The target was a bacterial mannose-6-phosphate isomerase, with this sequence: MSEKTPLEAGYGAGIIEDVRPWGKFRRFPHGDAGSIKIITVEPGGRLSLQFHDGRAEFWVVLDAGLEITVGDRVWLAAPNEEVVIPRRVPHRLRNVGRAAARILEIWIGRSAESDIVRLSDDYGRK

The starting binder was an antibody Fv, comprising heavy-chain (HC) and light-chain (LC) variable domains: VH: QVQLVQSGAEVKKPGASVKVSCKAFGYTFTEFFIHWVRQAPGQGLEWVGWILPIFGETNYAQKFQGRVTMTRDTSISTAYMELSRLRSDDTAVYYCARNTDFLGGITIWGQGTMVTVSS VL: DIQMTQSPSSVSASVGDRVTIACRASESISALLNWYQQRPGKAPQLLIYAADILYSGVPSRFSGSGSGTDFTLTINSLQPEDFATYYCQQFRDSTRTFGGGTKLEIK

Folding the sequences together gives this model.
Amino acid sequence: MSEKTPLEAGYGAGIIEDVRPWGKFRRFPHGDAGSIKIITVEPGGRLSLQFHDGRAEFWVVLDAGLEITVGDRVWLAAPNEEVVIPRRVPHRLRNVGRAAARILEIWIGRSAESDIVRLSDDYGRK
Amino acid sequence: QVQLVQSGAEVKKPGASVKVSCKAFGYTFTEFFIHWVRQAPGQGLEWVGWILPIFGETNYAQKFQGRVTMTRDTSISTAYMELSRLRSDDTAVYYCARNTDFLGGITIWGQGTMVTVSS
Amino acid sequence: DIQMTQSPSSVSASVGDRVTIACRASESISALLNWYQQRPGKAPQLLIYAADILYSGVPSRFSGSGSGTDFTLTINSLQPEDFATYYCQQFRDSTRTFGGGTKLEIK
Repeated sequence: MSEKTPLEAGYGAGIIEDVRPWGKFRRFPHGDAGSIKIITVEPGGRLSLQFHDGRAEFWVVLDAGLEITVGDRVWLAAPNEEVVIPRRVPHRLRNVGRAAARILEIWIGRSAESDIVRLSDDYGRK
Repeated sequence: QVQLVQSGAEVKKPGASVKVSCKAFGYTFTEFFIHWVRQAPGQGLEWVGWILPIFGETNYAQKFQGRVTMTRDTSISTAYMELSRLRSDDTAVYYCARNTDFLGGITIWGQGTMVTVSS
Repeated sequence: DIQMTQSPSSVSASVGDRVTIACRASESISALLNWYQQRPGKAPQLLIYAADILYSGVPSRFSGSGSGTDFTLTINSLQPEDFATYYCQQFRDSTRTFGGGTKLEIK
């Protein structure tokens, strides 16, 4: 009988912030990441509602104008906001702004681009 | 502390309407679905619908379509469920509820509002 | 709406037993199924989300399995506090349909 802990558990504890005389840096866990990407969404652009079986995701919002859906939460994200997307939780990006907007996406767990289930727009948000 | 506080018990006659309120505390009300779930005495949980407060968008279980209206007032962080043309089998405890932040399950429940429909 | 069917509707068991509860969806829901425990007079509490992931603080004697249409909740080494009603609930589409519940009675 296997017991499962969420893949995203403890990810935040691995984030390191190091203060230096000139300022600081913030480093995100990256040792096991199968993918690190910047996603750019054009004005009015919308990704499909989707989830992944083998991975969770960590996002850093880079630009204003993105509406983020994670499960039953929908909000307008601020730049520098950090978001955890648990494994098997439906999520979506939508650019409701006037300029292209980006996120940084880090995979948590072992996965592939083919590890995707795209949902119809079943949540009724259009 | 995240909390949902509901209006008090209601007694109604068949054919009337009831409006239950759910006031949210301790989080950004507009960002999370509010689910309404009912439970008749001795019976199981029955999902009634949800409202997304930021846009006022709703989705209702087919059984309640045409009889339920969910609204919200974002200025007071309050969601409402109104059920019309009440029947005796609408007697139940009505809960408002929401999920935990990024998890896929409902973890935060209001205290429940008993609605009794009797002649 | 996606229909969720639980079986059995009730089960009696002794402390220390293994109990298995089934849930069937009317169409594929992938792994998008939650399990809840409701003790008498209390609001439901999340046990397992997304078929097999334990919610924080849930004892390891609880486990879930399945995908597609057929799912199970298993309680190993039943304890007195596990006397409750158990519900499955799908979140695959825009609805959040619950199963009819399984009442667990401890002898």

Residues are numbered sequentially along each chain, not by an antibody scheme. All structures and binding effects described here were inferred by computation rather than observed.

The site combined strands and loops. The HC met the target's loop residue Asp72 and the strand from Arg73 to Trp75, hydrogen-bonding to the backbone there, while HC Phe102 lay in a hydrophobic patch that included target Pro86. The LC covered target Phe51, Arg88, Pro90, Leu119 and Tyr123. Each variant was compared with the baseline, meaning the best design up to that point.

With HC p.Gly104Val, the binder was predicted to hold the target far more tightly. The glycine, in CDR-H3, had only grazed target Val89. Valine packed against target Gly71, and neighbouring HC Leu103 gained contact with target Pro86, although some LC contacts disappeared. The branched side chain may have filled space and restrained a flexible loop. This variant became the baseline.

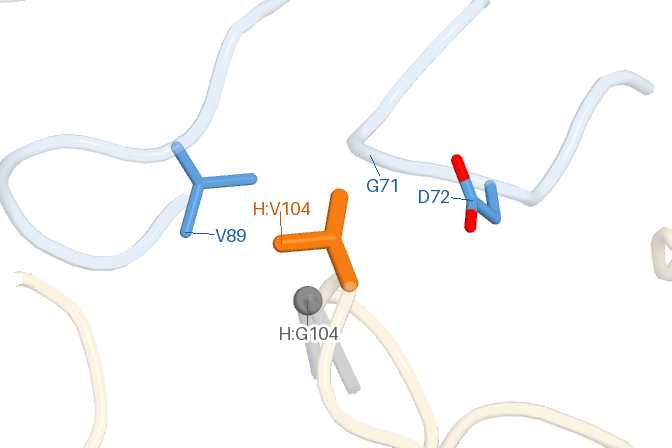
HC p.Gly104Val, with the old side chain in gray, the new one in orange, and target Gly71, Asp72 and Val89 in blue. Each close-up shows one of several predicted models, with close polar atoms joined by dashes; the text goes by what most predictions agree on, which may be fewer bonds.

The HC p.Glu57Asp variant was predicted to bind far less tightly than the baseline and was discarded. The CDR-H2 glutamate had rested against target Arg125. Aspartate keeps the charge but is a methylene shorter, so reach may have mattered. However, the variant could not be placed reliably on the target, which left the cause uncertain.

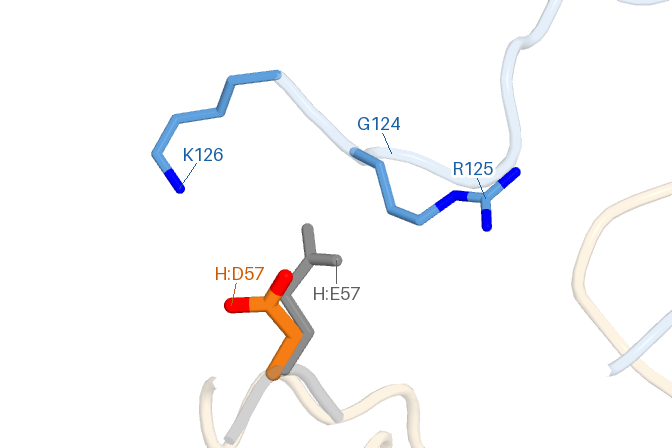
HC p.Glu57Asp, laid onto the earlier design's pose, beside target Gly124, Arg125 and Lys126.

Modelled binding after LC p.Arg92Tyr was about the same. At this CDR-L3 position, arginine and tyrosine both packed against target Leu119, suggesting that an aromatic ring could stand in for the aliphatic stem of arginine. The baseline was retained.

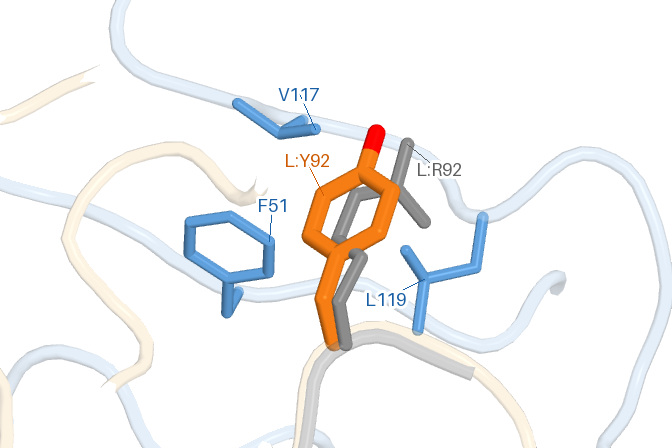
LC p.Arg92Tyr with target Phe51, Val117 and Leu119.

There was reason to expect that HC p.Leu103Gly would strengthen binding. The leucine's packing against target Pro86 gave way to a hydrogen bond between the glycine backbone and that of target Asp72. Elsewhere in CDR-H3, HC Asp101 gained a backbone hydrogen bond to target Arg73, and HC Phe102 and Val104 settled against target Val89. HC Val104 left target Gly71, and HC Glu57 left target Arg125. Removing the side chain probably let the loop fit closer to the target backbone. The replacement was carried forward.

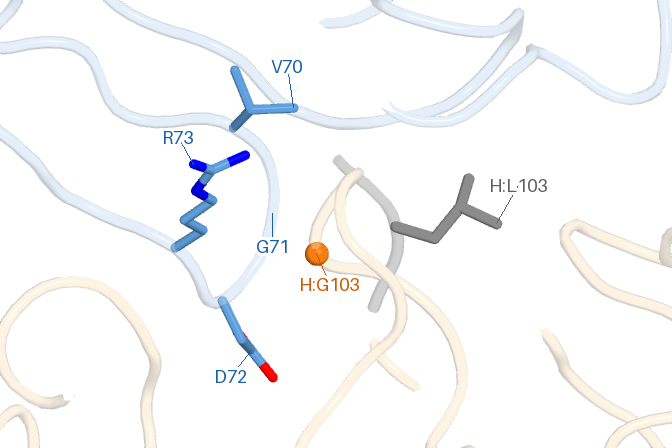
HC p.Leu103Gly, with the old binder laid onto the new pose, beside target Val70 to Arg73.

With HC p.Gly103Val, the computed hold on the target was looser. Valine lost the backbone bond to target Asp72 and found no stable contact of its own, and the bond from HC Asp101 to target Arg73 also disappeared. Gains elsewhere, including HC Phe102 against target Val84, apparently did not compensate. Glycine stayed.

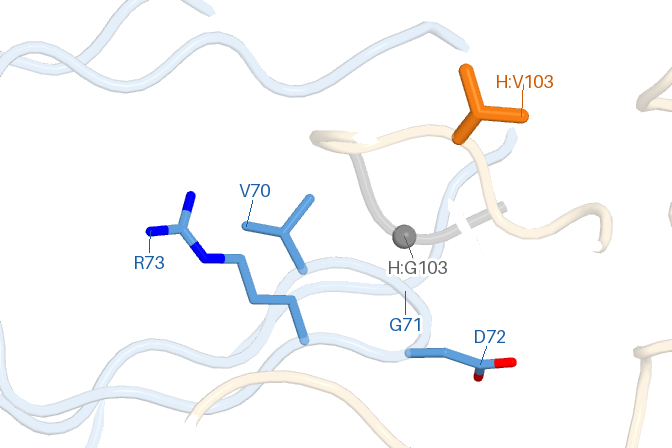
HC p.Gly103Val with target Val70, Gly71, Asp72 and Arg73.

The LC p.Arg92Lys variant was expected to bind about as tightly as the baseline. Lysine preserved both the positive charge and the packing against target Leu119, consistent with a contact that needed only some nonpolar surface. It was not adopted.

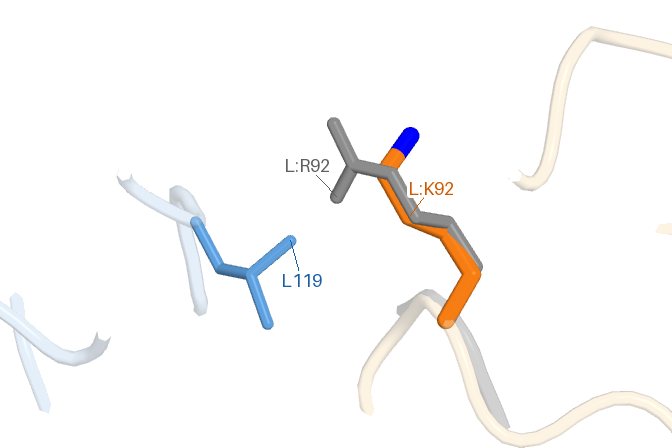
LC p.Arg92Lys beside target Leu119.

Predicted binding after HC p.Phe33Asn + p.Ile54Leu + p.Asn59His was essentially unchanged. In CDR-H1, Asn33 kept the backbone bond and packing with target Asp72 and added a side-chain hydrogen bond, but lost the phenylalanine's contact with target Tyr123. In CDR-H2, Leu54 packed against target Val74, which isoleucine had only brushed, and neither residue at HC position 59 engaged the target steadily. The LC gained hydrogen bonds to target Asp121 and Tyr123. Gains and losses may have cancelled, but the individual effects could not be separated. None of the replacements was kept.

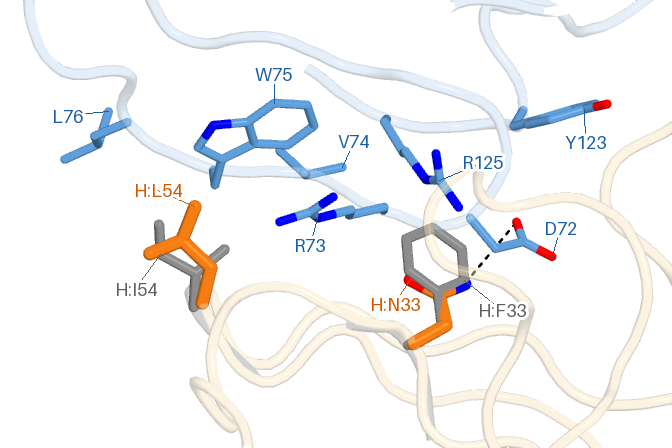
HC p.Phe33Asn + p.Ile54Leu with target Asp72 to Leu76, Tyr123 and Arg125.

There was reason to expect that LC p.Ser94Arg would neither strengthen nor weaken binding. Like serine, this CDR-L3 arginine lay against target Asp122, and it added a hydrogen bond to that residue's backbone. The cost of ordering and desolvating a long, charged side chain may have offset the bond. Serine remained.

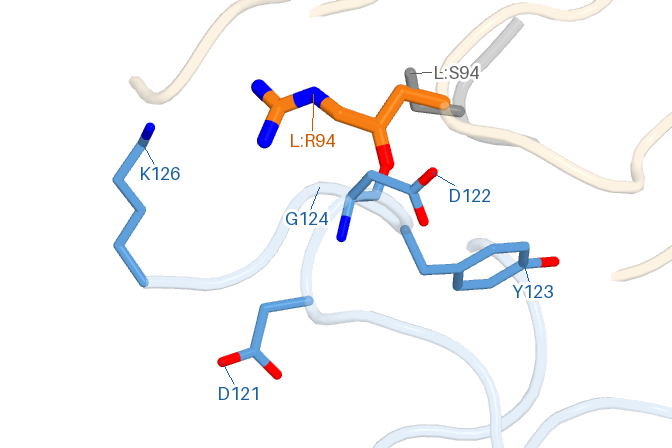
LC p.Ser94Arg with target Asp121 to Gly124 and Lys126.

With HC p.Phe55Tyr + HC p.Asp101Ile + LC p.Arg92Tyr, the binder was predicted to grip the target more tightly. In CDR-H2, Tyr55 retained the ring's packing against target Glu67 and added a hydrogen bond, as suits a hydroxyl beside a carboxylate. HC Ile101 kept the backbone bond to target Arg73 and packed against target Glu3, where removing the aspartate may also have relieved charge repulsion. LC Tyr92 still met target Leu119. Since that replacement alone had been neutral on an earlier baseline, the gain probably came from one or both HC changes. All three entered the baseline.

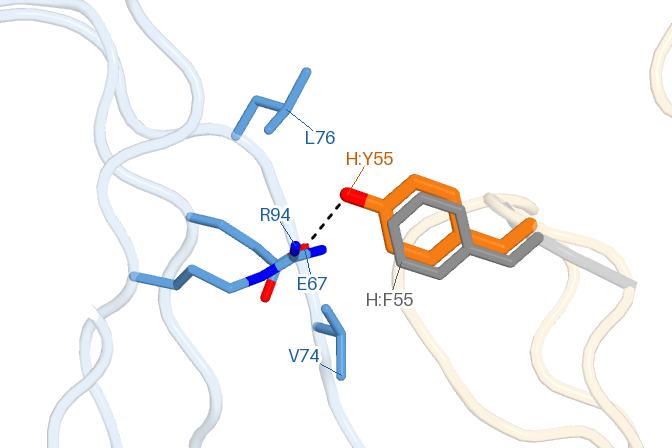
HC p.Phe55Tyr with target Glu67, Val74, Leu76 and Arg94.

The HC p.Thr30Asn variant was computed to bind about as well as the baseline. Both threonine and asparagine merely skimmed target Val74, so this CDR-H1 position seemed too peripheral for the exchange to matter. Threonine was kept.

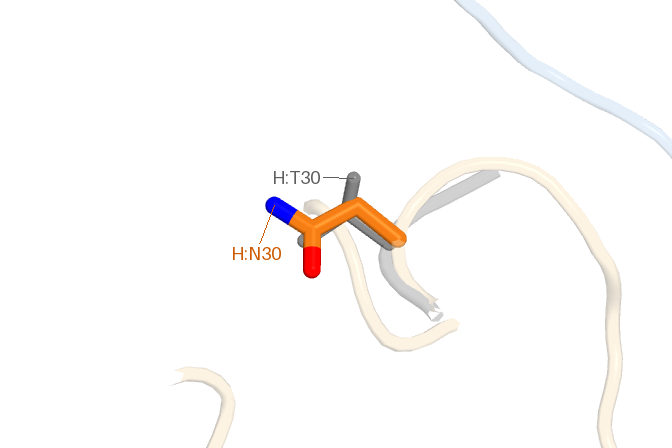
HC p.Thr30Asn, with no target residue close enough to be drawn.

Modelled binding after HC p.Ile108Arg was much the same. The CDR-H3 isoleucine had scarcely reached target Glu3, whereas arginine formed a salt bridge with it. Meanwhile, LC Leu32 lost its packing against target Arg88. That loss may have balanced the gain, or an ion pair so near the target's N terminus may have been worth little. The baseline stood.

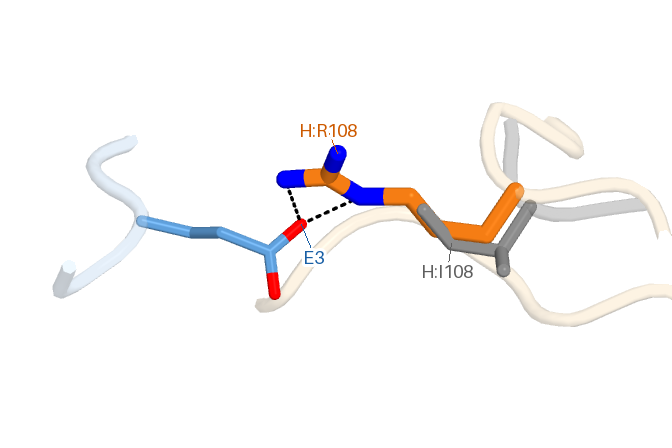
HC p.Ile108Arg beside target Glu3.

There was reason to expect little change in binding from HC p.His35Tyr. Tyrosine preserved the CDR-H1 histidine's hydrogen bond to target Asp72 and also packed against that residue, while HC Asn99 ceased to do so. The larger ring seemed to redistribute contact around the aspartate, and it was not adopted.

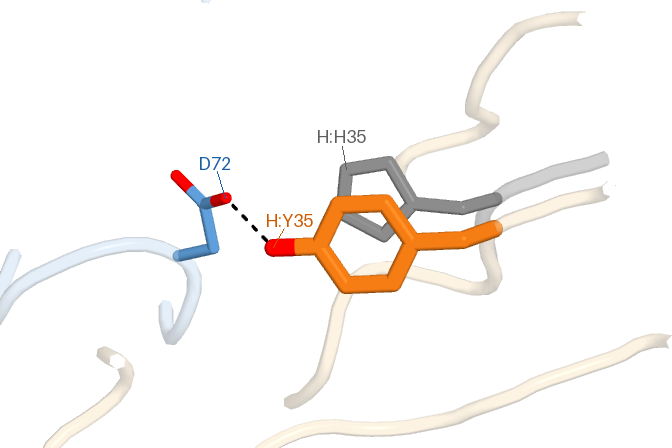
HC p.His35Tyr beside target Asp72.

With LC p.Leu32Tyr, the binder was predicted to hold the target more loosely. The CDR-L1 leucine had touched both Phe51 and Arg88 of the target, whereas tyrosine kept only Phe51. LC Ile53 picked up contact with target Arg88, but HC Trp50 parted from target Tyr123 and LC Tyr92 from target Leu119. The ring was probably too bulky to fit without shifting the interface, and leucine was retained.

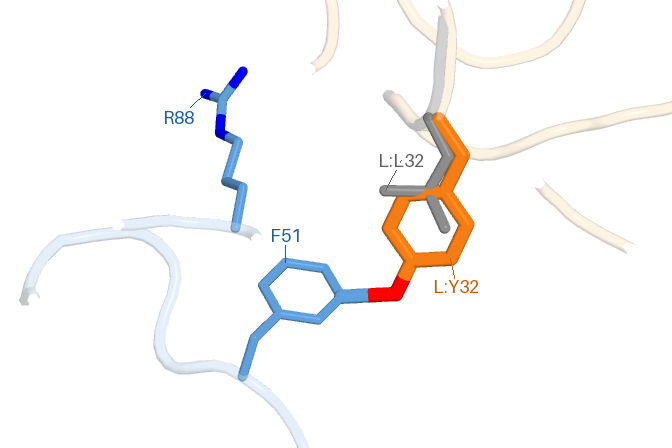
LC p.Leu32Tyr, with the old binder laid onto the new pose, beside target Phe51 and Arg88.

The HC p.Gly103Arg variant was expected to bind far less tightly than the baseline and was set aside. Arginine packed against target Thr5 and Pro86, but the backbone bond to target Asp72 vanished. So did the bond from HC Ile101 to target Arg73, and HC Val104 moved from target Val89 to Gly71. Accommodating the long side chain apparently pulled CDR-H3 out of its hydrogen-bonded arrangement.

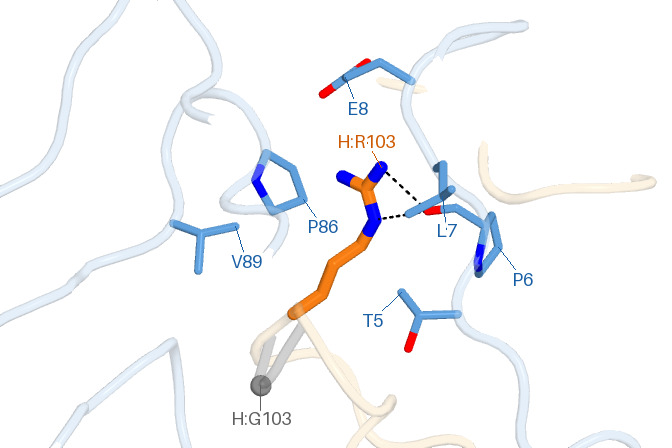
HC p.Gly103Arg, with the old binder laid onto the new pose, beside target Thr5 to Glu8, Pro86 and Val89.

Computed binding after HC p.Gly103Ile was weaker. Isoleucine found hydrophobic partners in target Pro86 and Val89, but the CDR-H3 backbone bonds to target Asp72 and Arg73 were again lost, and HC Val104 again shifted to target Gly71. As with leucine and arginine, side-chain packing here seemed a poor exchange for backbone hydrogen bonding. The baseline kept its glycine.

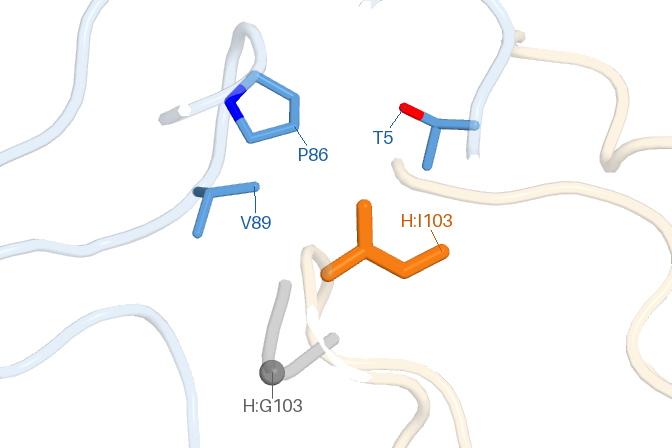
HC p.Gly103Ile, with the old binder laid onto the new pose, beside target Thr5, Pro86 and Val89.

The best design overall carried HC p.Phe55Tyr + p.Asp101Ile + p.Leu103Gly + p.Gly104Val together with LC p.Arg92Tyr. Its interface was modelled with confidence, and it was predicted to bind far more tightly than the starting Fv.

Its sequence was: VH: QVQLVQSGAEVKKPGASVKVSCKAFGYTFTEFFIHWVRQAPGQGLEWVGWILPIYGETNYAQKFQGRVTMTRDTSISTAYMELSRLRSDDTAVYYCARNTIFGVGITIWGQGTMVTVSS VL: DIQMTQSPSSVSASVGDRVTIACRASESISALLNWYQQRPGKAPQLLIYAADILYSGVPSRFSGSGSGTDFTLTINSLQPEDFATYYCQQFYDSTRTFGGGTKLEIK

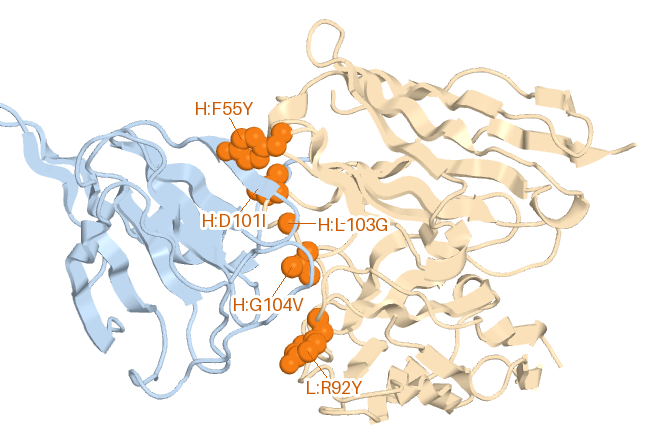
The whole final complex, with the target in pale blue, the binder in pale orange and the side chains that differ from the start as orange spheres.

Taken together, the predictions favored a binder that fitted closely around target Asp72 to Val74. Target Asp72 took backbone bonds from HC Phe33 and Gly103, a hydrogen bond from HC His35 and a salt bridge from LC Arg96, while HC Glu31 paired with target Arg73. CDR-H3 did best with glycine at 103, flanked by hydrophobic Phe102 and Val104 against target Val89. A hydroxyl-bearing ring at HC 55, facing target Glu67, and a nonpolar residue at HC 101, facing target Glu3, were favored in combination, though never tested apart. LC 92 accepted arginine, lysine or tyrosine against target Leu119.

The predictions argued against any of the side chains tried at HC 103, against enlarging LC Leu32 to tyrosine beside target Phe51 and Arg88, and, for less certain reasons, against shortening HC Glu57. Added polar contacts from arginine at LC 94 or HC 108 brought no predicted benefit.